At the very start of this target's chain sits a methionine, a flexible, oily side chain in a loop, which several binder residues can reach at once. The target is a Peptidase S24/S26A/S26B/S26C domain-containing protein from Ruminococcus, possibly just one domain of it.

Target sequence: MNKPEDIIAKYGFYSAPVHGTSMYPLLIDHKDSVYITFPTKLKKYDVVLFRRNTNQLVLHRILKIKGSKVTMCGDNEFQKEVIDKSQIIGKMSEFSHNNKITKVTSLKFNLYSRFFCLSFPTKKFLFSIIRIHNRFKRKFNPK

Starting binder, a 94-residue minibinder: QKIVKISDLLSDVEVLNNMMKFLKRRVDKNPSLSKEKRKELLEMFAQVENRYEEIKKEFSSRDETISEEEYKKTLDEMEAMFEEIFNKAFLYLQ

Predicted starting complex, target first:
Amino acid sequence: MNKPEDIIAKYGFYSAPVHGTSMYPLLIDHKDSVYITFPTKLKKYDVVLFRRNTNQLVLHRILKIKGSKVTMCGDNEFQKEVIDKSQIIGKMSEFSHNNKITKVTSLKFNLYSRFFCLSFPTKKFLFSIIRIHNRFKRKFNPK
Amino acid sequence: QKIVKISDLLSDVEVLNNMMKFLKRRVDKNPSLSKEKRKELLEMFAQVENRYEEIKKEFSSRDETISEEEYKKTLDEMEAMFEEIFNKAFLYLQ
């Protein structure tokens, strides 16, 4: 199989289903798909596809850019990872949930990105609200 | 002989099917595309989706591994189908 970077070079985009929970609640494992384009004009809060030194592909959010170093973290995680900018293969431009497309230029996505990922204490608080909501949902719709 | 996990084959063809779905959405949203060209592209999209489902059915009931030759043959088929659709869609959509 061609690498995602080769696919992006050939077709101008790469798309794949979401596998894993590291970008929950933004991206839902086995339900959502992501659409990846060239990694240009990278900004704080962009969601990017990068390759670890172990050759593992990862889709995480940029929390900080300083020179050639980029600090990454999954939305569902509380552990930062510093990578070199050259490890970034592509930038998420859209994602699909329940056949609904959300562009990263949308107000909803940008508000979520800035509030949910403001700080780790903020993220911990918002996850506690999510857990309460999910417990409530199970009580009134148990599946 | 080298062997490949069936899960790797299924993951690779799933990527191609997902890329086809993205392209299909662009075709669906384009108002300047003629009904005839739209119908032609939609039929080609359906062929890719049908082939993807056939591959899933065929390989999901088999052992966990296949030969590298069978992996490459199957994947090259799906890639060729996608590339044909991409080139035709690019021509029609500019």
């Amino acid at each position: 199989m061609n690498k995602p970077e080769d696919i992006i070079a050939k077709y101008g985009f790469y798309s794949a289903p979401v596998h894993g929970t590291s970008m929950y609640p933004l991206l839902i494992d086995h339900k959502d798909s992501v659409y990846i384009t060239f990694p240009t004009k990278l900004k704080k809060y962009d969601v990017v596809l990068f390759r670890r030194n172990t050759n593992q592909l990862v889709l995480h959010r940029i929390l900080k850019i300083k020179g050639s170093k980029v600090t990454m973290c999954g939305d569902n995680e509380f552990q930062k990872e510093v990578i070199d900018k050259s490890q970034i293969i592509g930038k998420m431009s859209e994602f699909s949930h329940n056949n609904k497309i959300t562009k990263v230029t949308s107000l909803k996505f940008n508000l979520y990105s800035r509030f949910f990922c403001l700080s780790f204490p903020t993220k911990k608080f918002l996850f506690s609200i999510i857990r309460i909501h999910n417990r409530f949902k199970r009580k009134f719709n148990p599946k | 002989q080298k062997i490949v996990k069936i899960s790797d084959l299924l993951s690779d063809v799933e990527v191609l099917n997902n890329m086809m779905k993205f392209l299909k959405r662009r075709v669906d949203k384009n108002p300047s595309l003629s009904k005839e060209k739209r119908k032609e592209l939609l039929e080609m999209f359906a062929q890719v989706e049908n082939r993807y489902e056939e591959i899933k059915k065929e390989f999901s009931s088999r052992d966990e591994t296949i030969s590298e030759e069978e992996y490459k043959k199957t994947l090259d088929e799906m890639e060729a189908m996608f590339e044909e659709i991409f080139n035709k869609a690019f021509l029609y959509l500019q």

The binder met the target with its first and third helices. Every structure and binding effect described here was computed, and should be read as a plausible guess that no experiment has checked. Each design was made from, and compared with, the best one so far, called the baseline.

## Design 1: positions 15 and 75

The binder received tyrosine in place of Val15 and phenylalanine in place of Leu75. Val15, in helix 1, had rested against the target's Tyr14, and Leu75, in helix 3, against its Met1. This variant was predicted to bind the target far worse. No reliable binding arrangement emerged. Either ring may have been too bulky, but their effects could not be separated.

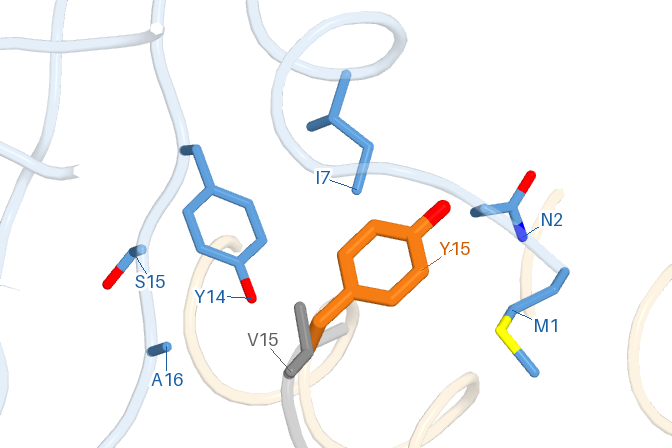
Tyrosine in place of Val15 near target Met1, Tyr14 and Ala16, with the old side chain gray, the new one orange and target residues blue. Each close-up shows one of several predicted models, with close polar atoms joined by dashes; the discussion ignores those that don't recur across predictions.

## Design 2: positions 22 and 71

Next came leucine in place of Phe22 and tryptophan in place of Tyr71. Phe22 had lain against the target's Phe13, Tyr35 and Glu94, while Tyr71 hydrogen-bonded to the backbone of its Met1. Following these mutations, the complex showed severely impaired predicted binding. Leu22 no longer reached Glu94, and Trp71 touched Met1 without the hydrogen bond. Either loss could have mattered.

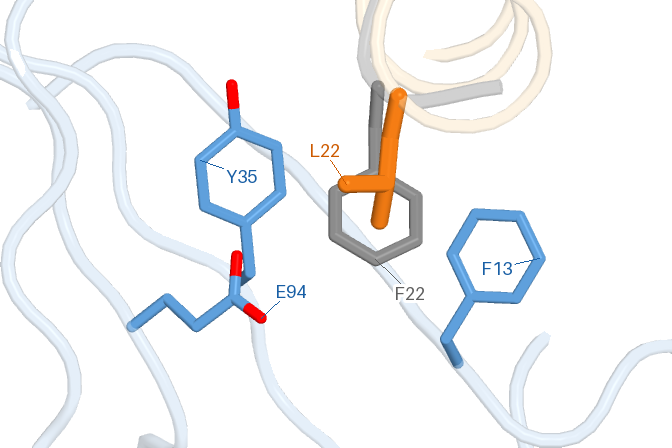
Leucine in place of Phe22, with target Phe13, Tyr35 and Glu94.

## Design 3: position 82

This design had valine in place of Phe82, a helix 3 residue that had leaned on the target's Tyr11. The binder carrying it fell far short of the baseline in predicted binding. The complex could not be modelled with confidence. A short, branched side chain presumably could not cover the tyrosine as a broad ring did.

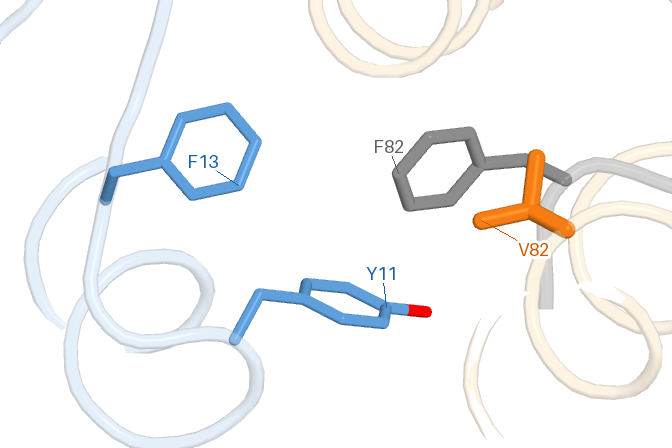
Valine in place of Phe82, with target Tyr11 and Phe13.

## Design 4: position 71

Valine in place of Tyr71 changed the helix 3 residue that hydrogen-bonded to the backbone of target Met1. The mutation appeared to impair predicted binding greatly. Val71 made no lasting contact with the target. Tryptophan had also lost this bond, suggesting that the position needed tyrosine's hydroxyl as well as its reach.

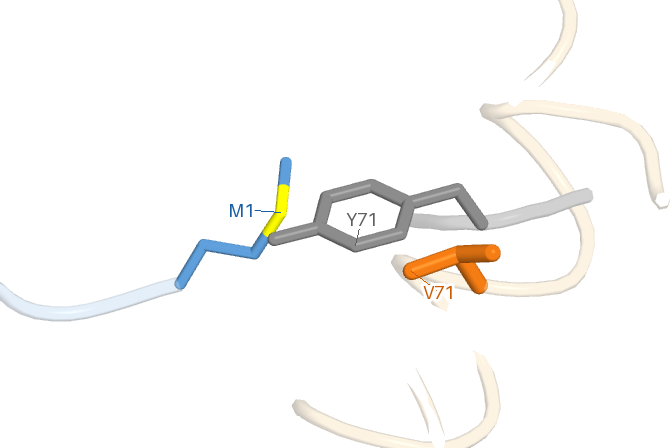
Valine in place of Tyr71, with target Met1.

## Design 5: positions 12 and 15

Helix 1 took tyrosine in place of Asp12 and threonine in place of Val15. The old residues had touched the target's Met1 and Tyr14, respectively. With both mutations made, recognition of the target was expected to deteriorate. Tyr12 spread across Met1, Asn2 and Ile7, and Thr15 still met Tyr14, but the binder's Glu14 and Asn18 lost contacts along the target's strand. The larger ring may have shifted the helix, or threonine's hydroxyl may have suited a nonpolar spot poorly.

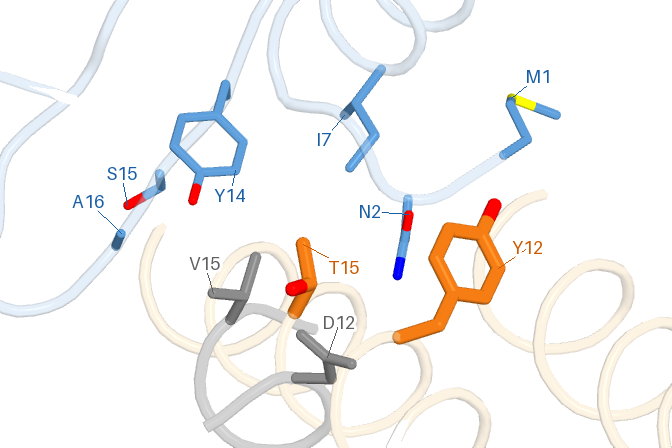
Tyrosine in place of Asp12 and threonine in place of Val15, with target Met1, Asn2, Ile7 and Tyr14.

## Design 6: positions 19 and 83

This design combined leucine in place of Met19 with tyrosine in place of Glu83. Met19, in helix 1, had nestled among the target's Ile7, Tyr11, Phe13 and Ser15, and Glu83, in helix 3, had formed a salt bridge with its Lys10. Predicted binding moved sharply downward from the baseline. No trustworthy complex was obtained. Branched leucine may have fitted the hollow badly, and tyrosine could not supply the charge, but neither could be blamed alone.

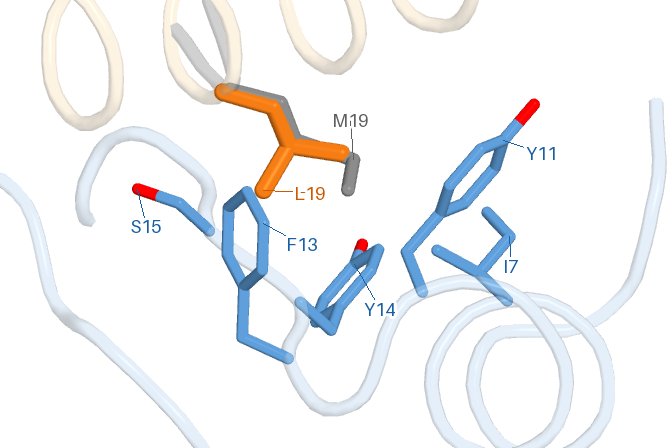
Leucine in place of Met19, laid onto the earlier design's pose, with target Ile7, Tyr11, Phe13 and Ser15.

## Design 7: position 12

The only mutation here was isoleucine in place of Asp12, which had sat against target Met1. The variant was predicted to bind the target worse. Ile12 only grazed Met1, and the binder's Tyr71 lost its hydrogen bond to that residue. Together with design 5, this hinted that a larger, more hydrophobic side chain was no advantage here, even beside a methionine.

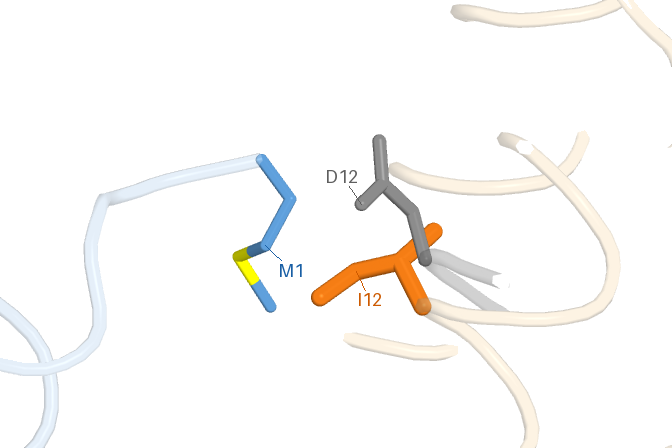
Isoleucine in place of Asp12, with target Met1.

## Design 8: position 83

Aspartate in place of Glu83 shortened the binder's salt-bridge partner for target Lys10. Following the mutation, the complex showed essentially unchanged predicted binding. Asp83 kept the bridge and added a hydrogen bond to the target's Tyr11. Either acid could apparently reach the flexible lysine. The baseline retained glutamate.

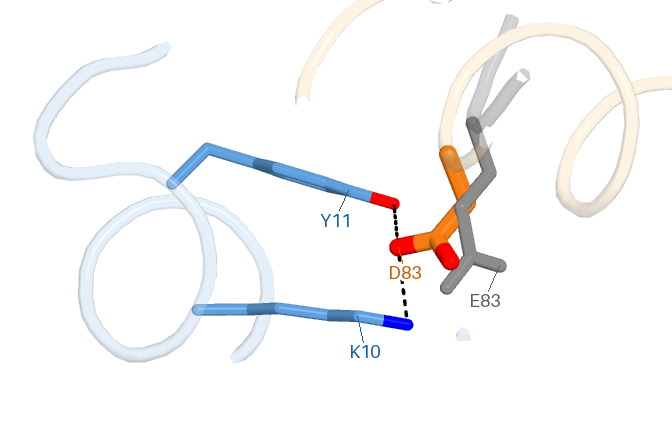
Aspartate in place of Glu83, with target Lys10 and Tyr11.

## Design 9: position 36

Helix 2 received aspartate in place of Glu36, which had made no regular contact with the target. This binder roughly matched the baseline in predicted binding. Asp36 also stayed clear of the target, so the swap probably left the interface undisturbed. It was not kept.

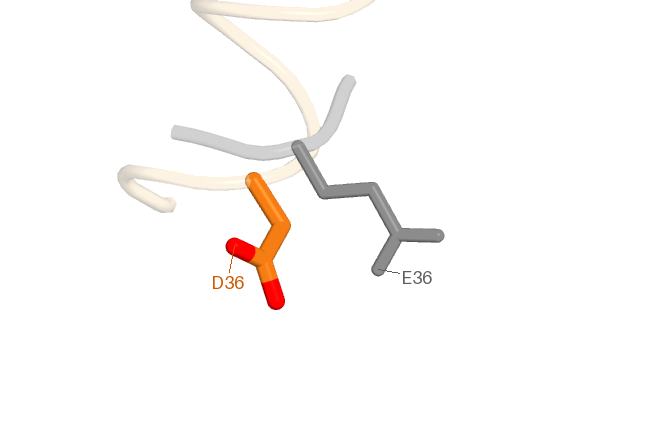
Aspartate in place of Glu36, with no target residue near enough to draw.

## Design 10: positions 19 and 82

The binder took glutamate in place of Met19 and methionine in place of Phe82. Both old residues had touched the target's Tyr11, and Met19 also its Ile7, Phe13 and Ser15. The pair appeared to do great harm to predicted binding. The binder could not be placed with confidence. A charge among nonpolar residues and the loss of a ring were both plausible causes.

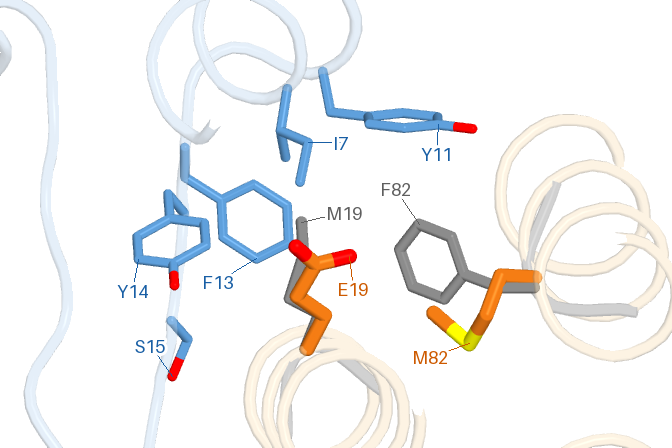
Glutamate in place of Met19 and methionine in place of Phe82, laid onto the earlier design's pose, with target Ile7, Tyr11 and Phe13.

## Design 11: position 91

Arginine in place of Leu91 altered a site late in helix 3 that had no stable target contact. With this mutation, recognition of the target was predicted to weaken. Arg91 did not engage the target either. Elsewhere, the binder's Asn18 lost contacts, its Arg25 paired with target Glu94, and its Lys29 approached the like-charged target Lys103. These distant shifts did not clearly explain the result.

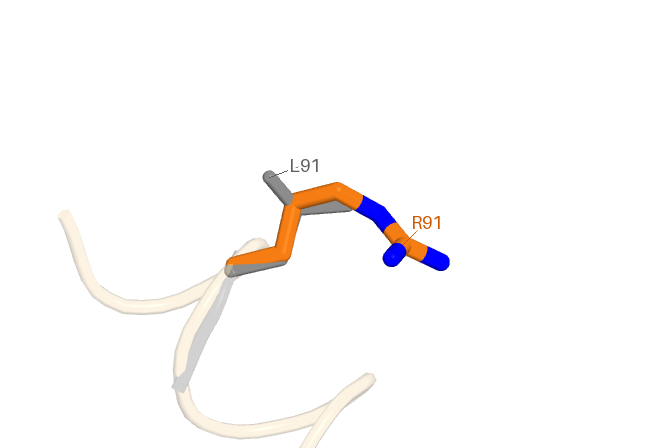
Arginine in place of Leu91, with the old binder laid onto the new pose and no target residue near enough to draw.

## Design 12: positions 11 and 62

This design had phenylalanine in place of Ser11, in helix 1, and lysine in place of Arg62, in a loop. Neither old residue had been in steady touch with the target. Predicted binding moved sharply upward, and both mutations entered the new baseline.

The binder's Phe11 lay against the target's Pro17 and His19, while Lys62 remained away from the interface. Aromatic rings pack well on proline and histidine, so Phe11 was the likelier contributor, although it was never tested alone. The shifts at Asn18, Arg25 and Lys29 from design 11 recurred, which made them a poor explanation for either outcome.

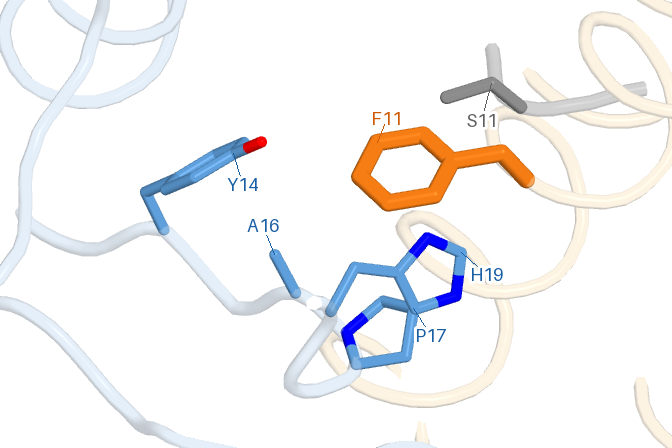
Phenylalanine in place of Ser11, with target Tyr14, Ala16, Pro17 and His19.

## Design 13: position 19

Glutamate in place of Met19 was now tried alone. In the new baseline, this methionine had contacted the target's Ile7, Tyr11, Phe13 and Tyr14. The variant was expected to bind far worse. No dependable pose was found. Burying a carboxylate there would strip away its water without offering a countercharge, which could have been enough to account for design 10 too.

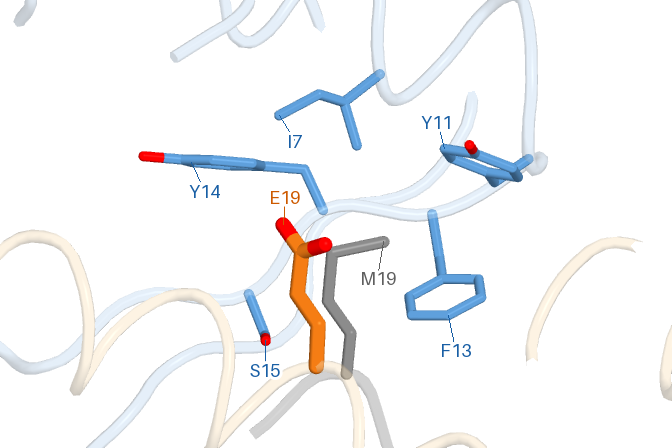
Glutamate in place of Met19, with target Ile7, Tyr11, Phe13 and Tyr14.

## Design 14: position 30

A binder loop received serine in place of Asn30, which had not engaged the target. Afterward, the complex showed much the same predicted binding. Ser30 also stood apart, and the binder's Phe82 lost its contact with target Phe13 at no evident cost. One small polar residue seemed as suitable as another, and the baseline stayed as it was.

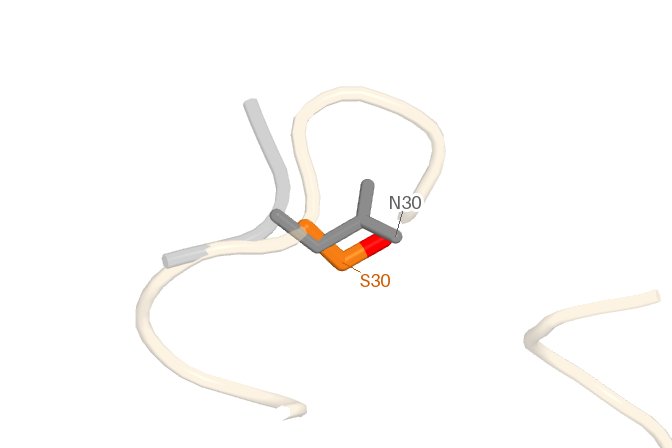
Serine in place of Asn30, with no target residue near enough to draw.

## Design 15: position 82

Glutamine in place of Phe82 exchanged the ring that had lain against the target's Tyr11 and Phe13 for an amide. This binder greatly underperformed the baseline in predicted binding. Gln82 made no persistent target contact, and the binder's Phe22 and Arg26 both lost touch with target Glu94. Valine, methionine and glutamine had all appeared here in much poorer designs, suggesting a need for a large aromatic face.

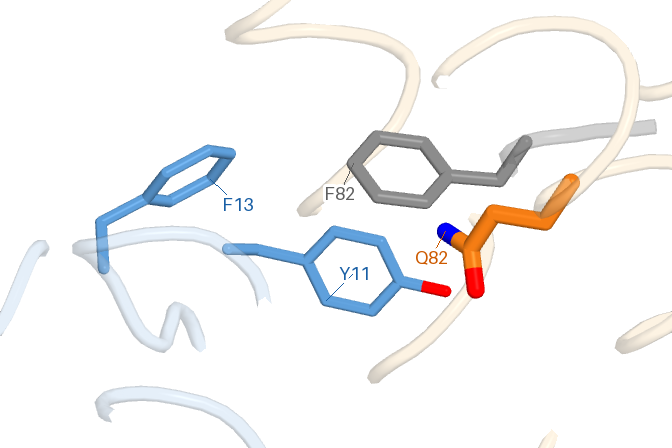
Glutamine in place of Phe82, with target Tyr11 and Phe13.

## Design 16: position 18

Helix 1 took threonine in place of Asn18, which in the baseline had hydrogen-bonded to the target's Ser33. The mutation appeared to improve predicted binding, and it was kept. Thr18 gave up that bond and sat against the target's Ser15 and Ala16. The binder's Phe22 left target Phe13 and Glu94 for Ser15, Ser33 and Val34. The compact threonine may have let the helix settle more snugly on the strands.

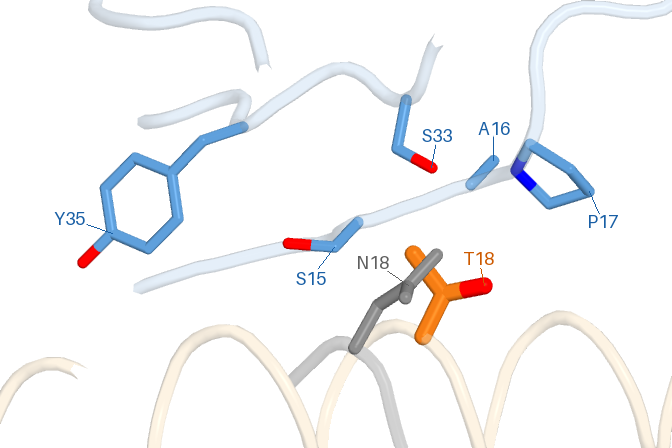
Threonine in place of Asn18, with target Ser15, Ala16, Pro17, Ser33 and Tyr35.

## What the target asks of a binder

The best design overall carried phenylalanine in place of Ser11, threonine in place of Asn18 and lysine in place of Arg62. Its interface was modelled with confidence, and it was predicted to bind far better than the start.

Final binder: QKIVKISDLLFDVEVLNTMMKFLKRRVDKNPSLSKEKRKELLEMFAQVENRYEEIKKEFSSKDETISEEEYKKTLDEMEAMFEEIFNKAFLYLQ

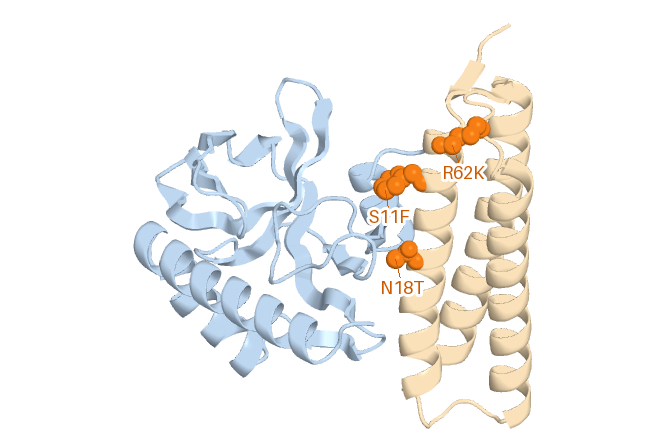
The whole final complex, with the target pale blue, the binder pale orange and the side chains that differ from the start as orange spheres.

The predictions favored a nonpolar center, with the binder's Met19 among target Ile7, Tyr11 and Phe13, and its Phe82 against Tyr11. At the target's Met1, they favored the hydrogen-bonding Tyr71 and the small Asp12. Along the target's strands and adjoining loop, they favored compact Thr18 against Ser15 and Ala16, and probably the ring of Phe11 over Pro17 and His19.

The binder's Val15, Phe22 and Leu75 also seemed worth keeping, though they were only changed in paired mutations. At the rim, either acid at binder position 83 served target Lys10, while Arg26 paired with target Glu94 and was never varied.

The predictions disfavored a charge at binder position 19, loss of the ring at 82, loss of the tyrosine at 71, and bulkier hydrophobic residues at 12. Conservative swaps away from the interface were predicted to be neutral, but arginine in place of Leu91 showed that even a residue out of contact with the target could lower predicted binding.